The binder covered a surface formed mostly by the strands of a PilZ domain-containing protein from Bdellovibrionales. Aromatic and aliphatic side chains lay there among small glycine and serine residues, bordered by loops and part of a helix.

Target sequence: MNKANSAFEDKGYFRRQYPRRAMKRKIGILCDGTYFVCESGEIGEGGMSIVTDYVLTEGHEVVVSFQVPGGDFVFLRGVVRSTQKKEGDHKVTHGLSFNQIAFSTKRQIRAFVSARTQSELN

Starting design, an 84-residue minibinder: SVKETISQIIDVLEDLLKKPSKPSKAKNFLRFAVWTLKNMPLSEKLREKIEKFEEIVEKVKDEETKKVALENLKEFIKILKKEL

A model of the two together, with the target as the first chain:
């Protein structure tokens, strides 16, 4: 029986998260009846991070819309999974998990992430 | 593709119709969908329809009744389905 997509468990240290790549794009957000636009941080097949002044409630549903670089503008559902604010940063970072990803969208995100350059890894 | 994204928008909009919602939530969701569509490479005909619909949505007051917001949402879905 599968846990939620964002809660994949594979016995501790052998657990794999989807690879991620930095992405700076405008992200349309709808959460709890509030609509706003903000910037992204990182993206992978399992989810993304956003950087915003809005504090979203963990566990709540979210809808996101953005252009996959080199791909389509997409319209995805997800869940707010985390909130992080670093000292000296005026904005908060939310981790979002995706659900209900179409195959074509998953493929586009995978293609973007796999095209990450060596300089980005450093 | 454009059509795949429109289909995804329709799926989410129809799901919203199944749930109890407040008028302000419906208006913001329509604004969000319009924002997405306006950032896409749309035909001139579809773009004009979306821009006209955006004007209607923005005239809906925050305290608009649930019935009017749902009617706007249903009309928006009809417009999108014609493009599939």

All structures and effects on binding described here were computed by a prediction model, not measured in a laboratory.

The binder's first helix ran past target Phe73, Phe75 and Arg77, while its second lay across target Leu30, Tyr35 and Ser65. Each variant was made from the best design so far and compared with it.

## Variant 1: p.Phe32Val

With p.Phe32Val, predicted binding was far weaker. Phe32, on the binder's second helix, had touched target Gly28, Ile29, Leu30, Tyr35, Val63, Val64, Ser65 and Phe75. Valine reached only Leu30, Tyr35 and Phe75, probably leaving a hollow where the ring had been.

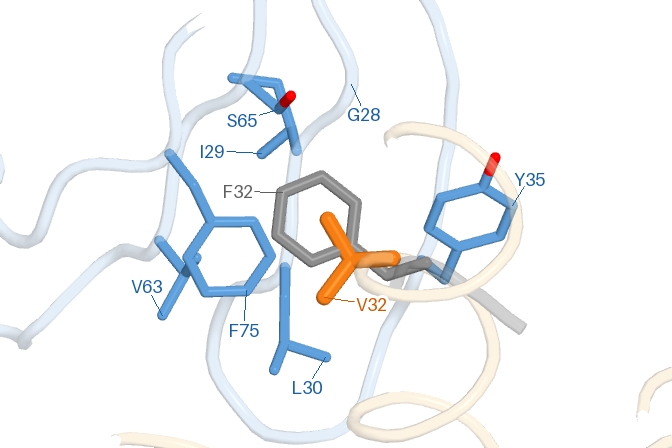
Binder p.Phe32Val, old side chain in gray and new in orange, with target residues including Leu30, Tyr35 and Phe75 in blue. These views use one predicted model apiece and draw its polar contacts as dashes; the text counts only contacts that most of the models share.

## Variant 2: p.Trp35Tyr

The p.Trp35Tyr variant was predicted to bind worse. Tyrosine at this second-helix position retained contact with target Gly28, Tyr35, Val37 and Phe73 but lost Lys26, Ile27 and Ser65. A single ring apparently covered too little of the strands.

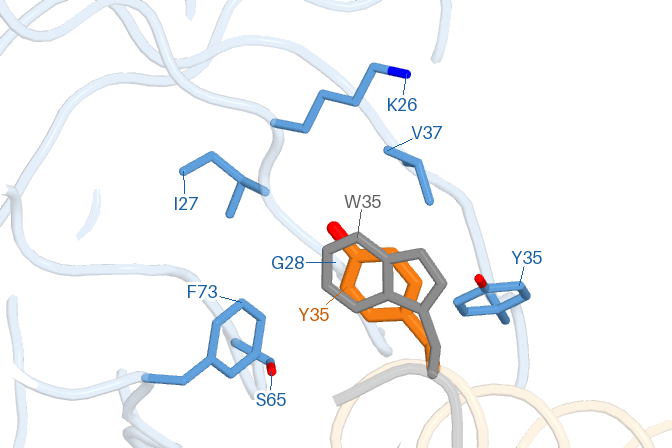
Binder p.Trp35Tyr near target Lys26, Ile27, Val37 and Phe73.

## Variant 3: p.Gln8Trp

Predicted affinity decreased sharply with p.Gln8Trp. Gln8, on the binder's first helix, had rested against target Phe75. The variant could not be placed reliably on the target, so crowding by the bulky indole is only a possible cause.

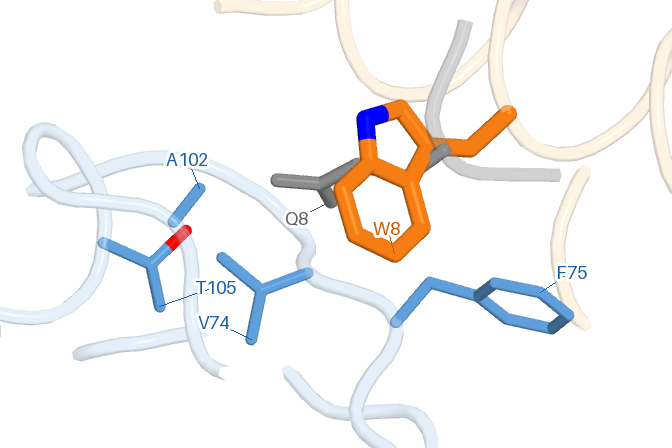
Binder p.Gln8Trp with target Val74, Phe75, Ala102 and Thr105.

## Variant 4: p.Val12Gln

The swap p.Val12Gln made predicted binding stronger. Like valine, glutamine lay against target Phe75 from the first helix, but it also formed a hydrogen bond with target Arg77. Its longer reach and polar tip probably explained the gain, and this became the best design so far.

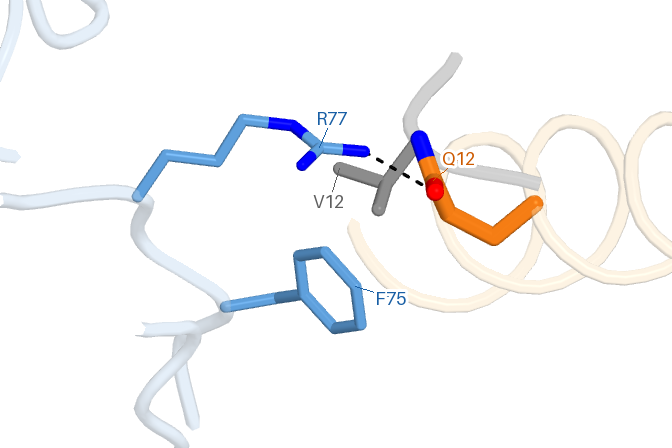
Binder p.Val12Gln beside target Phe75 and Arg77.

## Variant 5: p.Thr36Phe

With p.Thr36Phe, the design was predicted to bind far worse. Binder Thr36 had hydrogen-bonded to target Ser65 while fitting against Ser65 and Phe73. No dependable pose emerged, but phenylalanine lacks the hydroxyl and may have been too large for this spot.

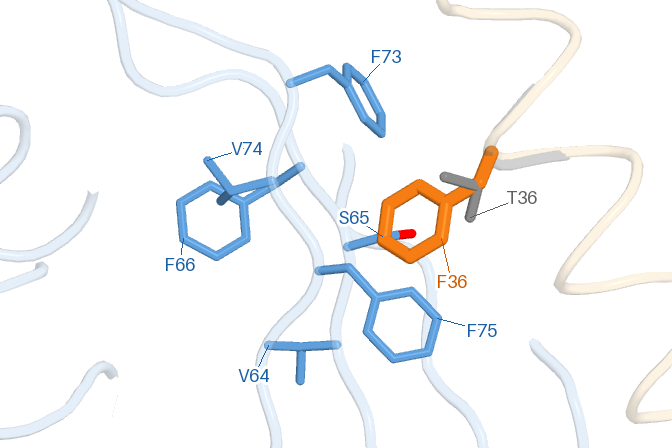
Binder p.Thr36Phe laid onto the earlier design's pose, near target Ser65, Phe73 and Phe75.

## Variant 6: p.Trp35Phe

Predicted binding was much weaker after p.Trp35Phe. The binder's tryptophan had stretched from target Lys26 and Ile27 across to Phe73, and its replacement left the binder's placement uncertain. As with tyrosine, a smaller aromatic ring seemed insufficient.

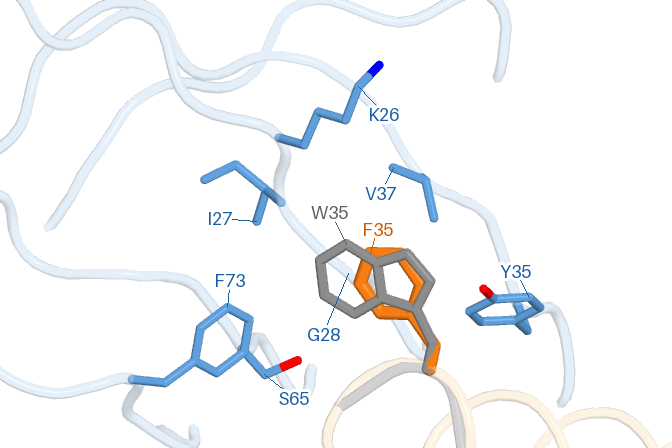
Binder p.Trp35Phe overlaid on the earlier design's pose, near target Lys26, Ile27 and Phe73.

## Variant 7: p.Gln8Val

The swap p.Gln8Val greatly decreased predicted affinity. Valine touched target Phe75 just as glutamine had, so the contacts did not explain the loss. Together with the tryptophan result, it suggested that binder position 8 suits a flexible, polar side chain.

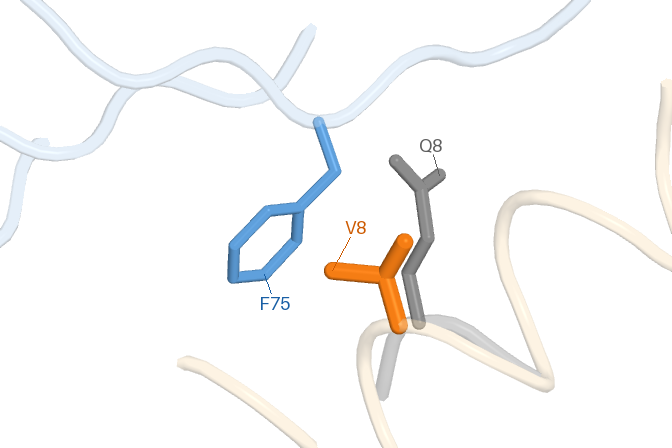
Binder p.Gln8Val beside target Phe75.

## Variant 8: p.Trp35Tyr

Repeated in the design carrying Gln12, p.Trp35Tyr was predicted to bind far worse. Contacts with target Lys26, Ile27 and Ser65 disappeared again, supporting the inference that the breadth of the indole mattered.

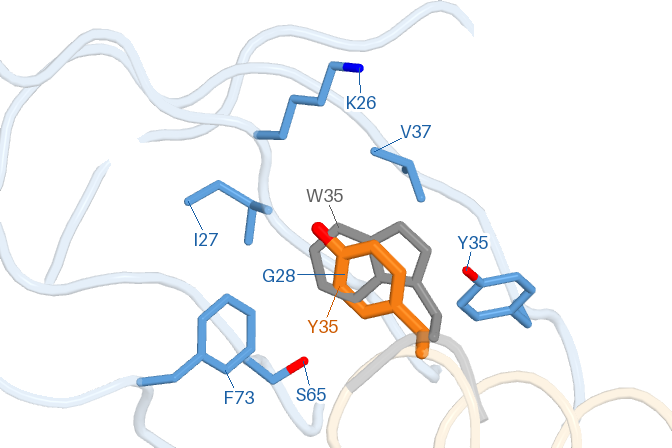
Binder p.Trp35Tyr with target Lys26, Ile27, Ser65 and Phe73.

## Variant 9: p.Asn39Phe

Predicted affinity decreased steeply with p.Asn39Phe. Asn39, at the end of the binder's second helix, had leaned on target Phe73. An aromatic neighbour might seem to invite ring stacking, but the model found no trustworthy arrangement, leaving the cause unresolved.

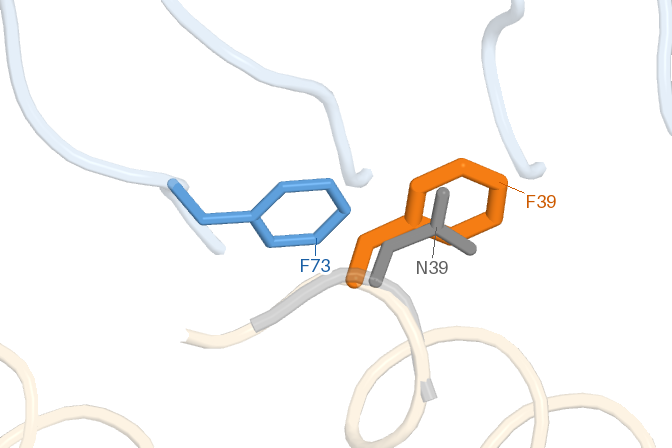
Binder p.Asn39Phe beside target Phe73.

## Variant 10: p.Asn28Gly

The swap p.Asn28Gly left predicted binding far weaker. Binder Asn28 had hydrogen-bonded to the backbone of target Gly33 and lain against Gly33, Thr34 and Tyr35. Glycine merely grazed target Leu30, Gly33 and Tyr35. The missing bond probably mattered, and glycine may also have loosened the second helix.

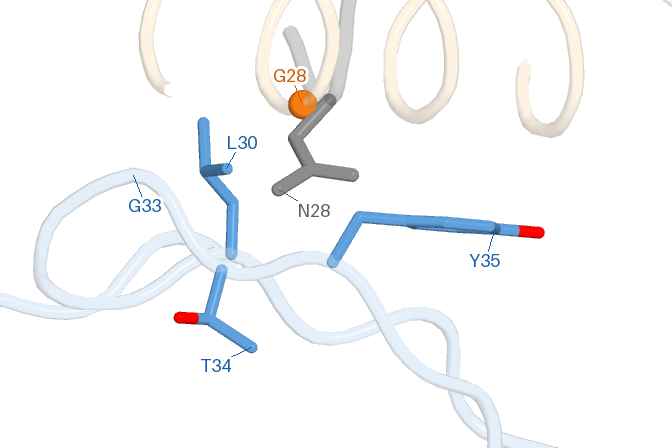
Binder p.Asn28Gly with target Leu30, Gly33, Thr34 and Tyr35.

## Variant 11: p.Arg31Leu

The p.Arg31Leu variant was predicted to bind much worse. Both side chains met target Tyr35 from the second helix, so the contacts offered no explanation. Arginine can pair its charge with an aromatic face, an interaction that leucine may have removed.

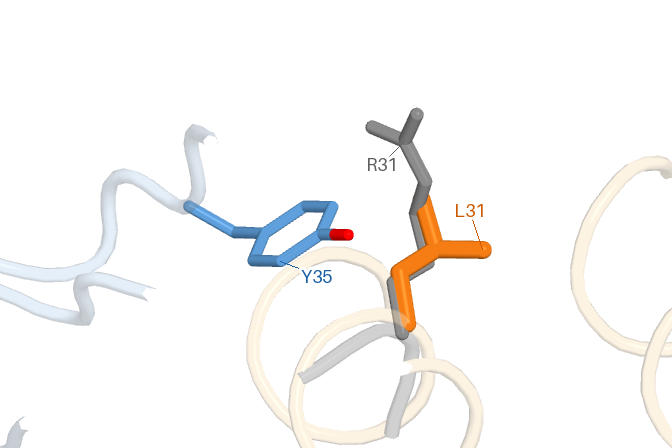
Binder p.Arg31Leu beside target Tyr35.

## Variant 12: p.Phe29Trp

Predicted affinity increased with p.Phe29Trp, and the swap was carried forward alongside Gln12. The larger ring on the second helix still sat on target Leu30, perhaps covering it more fully. Elsewhere, binder Gln8 gained a hydrogen bond to the backbone of target Phe75, while binder Gln12 lost its bond to target Arg77, so the benefit may not have been purely local.

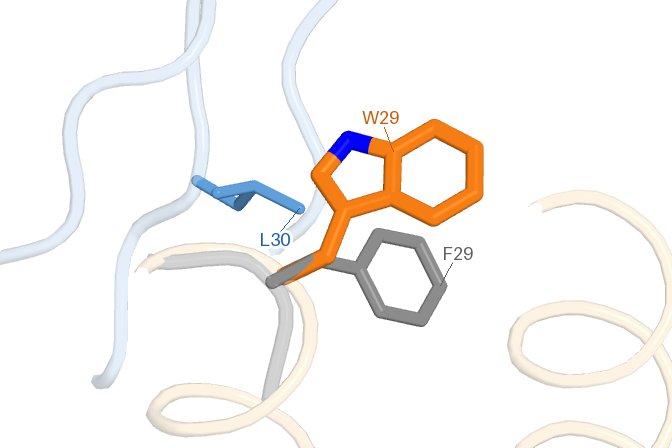
Binder p.Phe29Trp beside target Leu30.

## Variant 13: p.Phe32Tyr

With p.Phe32Tyr, predicted binding became far weaker. The binder's phenylalanine had nestled among target Leu30, Val63, Phe75 and their neighbours, and the variant had no reliable pose. The added hydroxyl plausibly found neither room nor a partner in this largely nonpolar site.

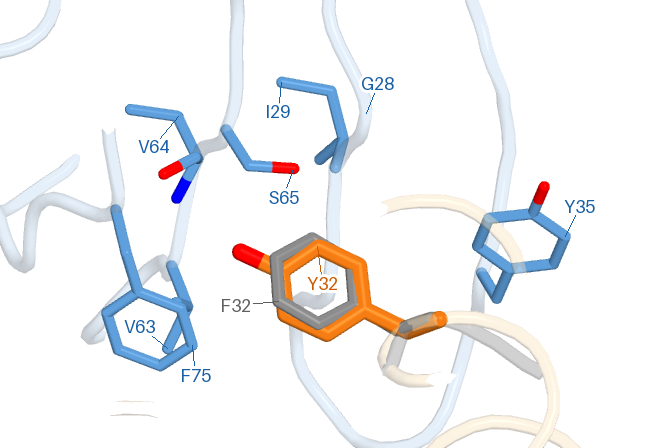
Binder p.Phe32Tyr laid onto the earlier design's pose, near target Val63, Ser65 and Phe75.

## Variant 14: p.Asn39Val

The swap p.Asn39Val caused a large decrease in predicted affinity. Binder Asn39 had touched target Phe73, whereas the valine variant could not be positioned with confidence. Both hydrophobic replacements had fared poorly, hinting that this helix end favors a polar residue.

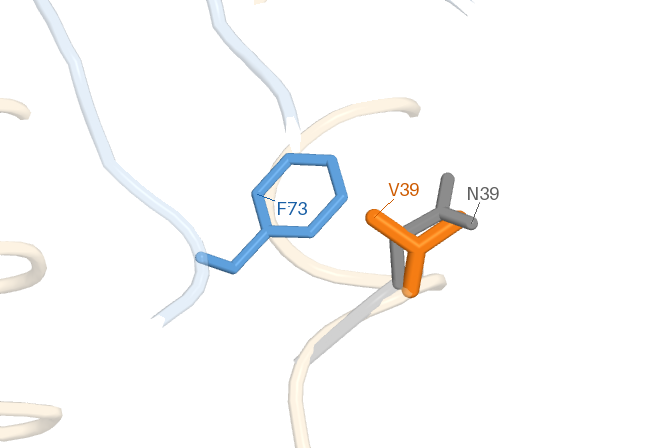
Binder p.Asn39Val overlaid on the earlier design's pose, beside target Phe73.

## Variant 15: p.Gln12Phe

The p.Gln12Phe variant was predicted to bind better. Binder Gln12 had by then been touching only target Phe75, and phenylalanine extended that contact to Leu30 and Val63. The wider hydrophobic packing apparently outweighed the loss of packing between binder Asn28 and target Gly33, and between binder Trp35 and target Ser65. The best design so far now carried Phe12 and Trp29.

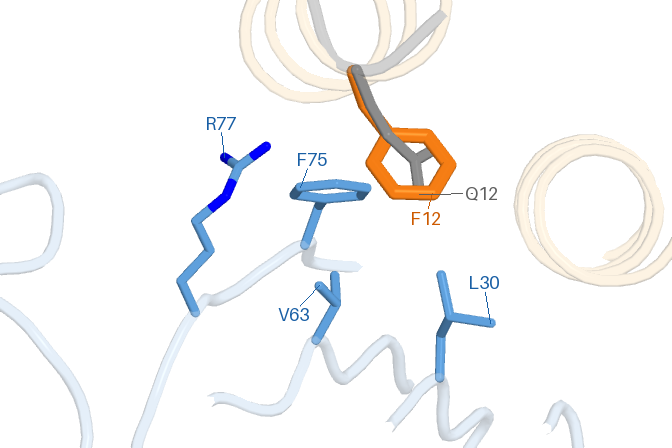
Binder p.Gln12Phe with target Leu30, Val63, Phe75 and Arg77.

## Variant 16: p.Lys25Arg

Predicted binding was essentially unchanged by p.Lys25Arg, which was not kept. Either side chain reached from the second helix to target Gly33 in a loop, consistent with two long, positively charged residues doing the same job.

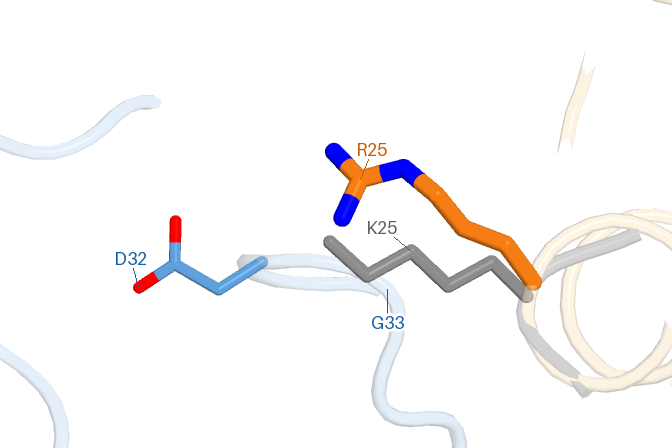
Binder p.Lys25Arg near target Asp32 and Gly33.

## Variant 17: p.Thr5Trp

The swap p.Thr5Trp weakened predicted binding. Binder Thr5, on the first helix, had hydrogen-bonded to the backbone of target Phe73, whereas tryptophan leaned on target Val74. Hydrogen bonds from binder Glu4 to target Ser104 and from binder Gln8 to target Phe75 also vanished. New packing of binder Asn28 on target Thr34 and binder Trp35 on target Ser65 apparently did not compensate.

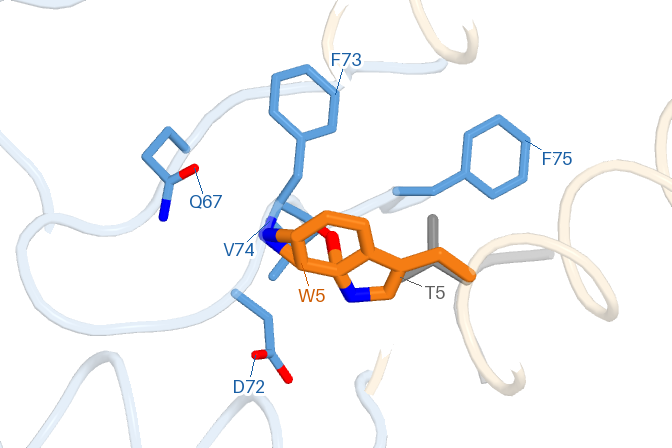
Binder p.Thr5Trp near target Phe73, Val74 and Phe75.

## Variant 18: p.Glu4Asp

With p.Glu4Asp, predicted affinity stayed about the same, and the swap was not retained. The shorter aspartate only brushed target Ser104, where glutamate had formed a hydrogen bond, while binder Trp35 regained contact with target Ser65. The bond either contributed little or its loss was offset.

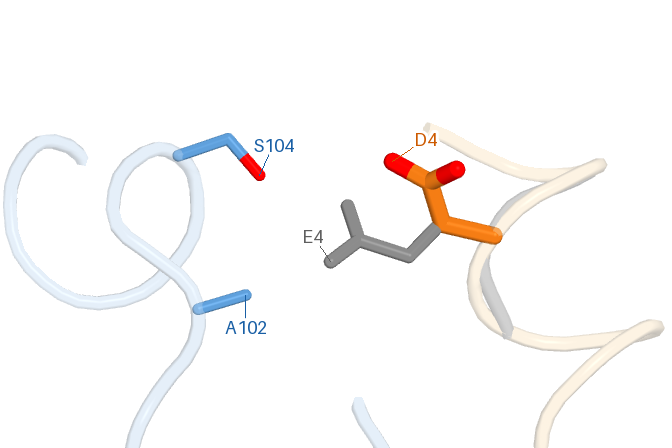
Binder p.Glu4Asp near target Ala102 and Ser104.

## The best design and what the target favors

The best design overall differed from the start by p.Val12Phe + p.Phe29Trp. It was predicted to bind far better than the start, with a confidently modelled interface.

Its sequence: SVKETISQIIDFLEDLLKKPSKPSKAKNWLRFAVWTLKNMPLSEKLREKIEKFEEIVEKVKDEETKKVALENLKEFIKILKKEL

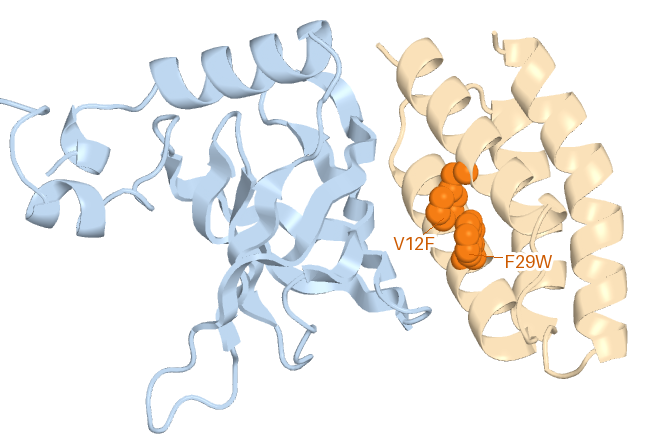
The whole final complex, with the target in pale blue, the binder in pale orange and side chains that differ from the start as orange spheres.

The predictions favored an aromatic core on the binder: Phe32 seated among target Leu30, Val63 and Phe75, Trp35 spanning target Lys26 to Phe73, Trp29 over target Leu30, and Phe12 joining the same hydrophobic patch as Phe32.

Around that core they favored polar side chains. Binder Thr5, Gln8 and Asn28 bonded to the target's backbone and Thr36 to target Ser65, while binder Arg31 and Asn39 met target Tyr35 and Phe73, respectively. Binder positions 4 and 25 tolerated the swaps that preserved their charge.

The predictions argued against shrinking binder Phe32 or adding a hydroxyl to it, using a smaller ring at position 35, and putting glycine at position 28. They also disfavored every hydrophobic replacement tried at binder positions 5, 8, 31, 36 and 39, even though each lay beside an aromatic residue of the target.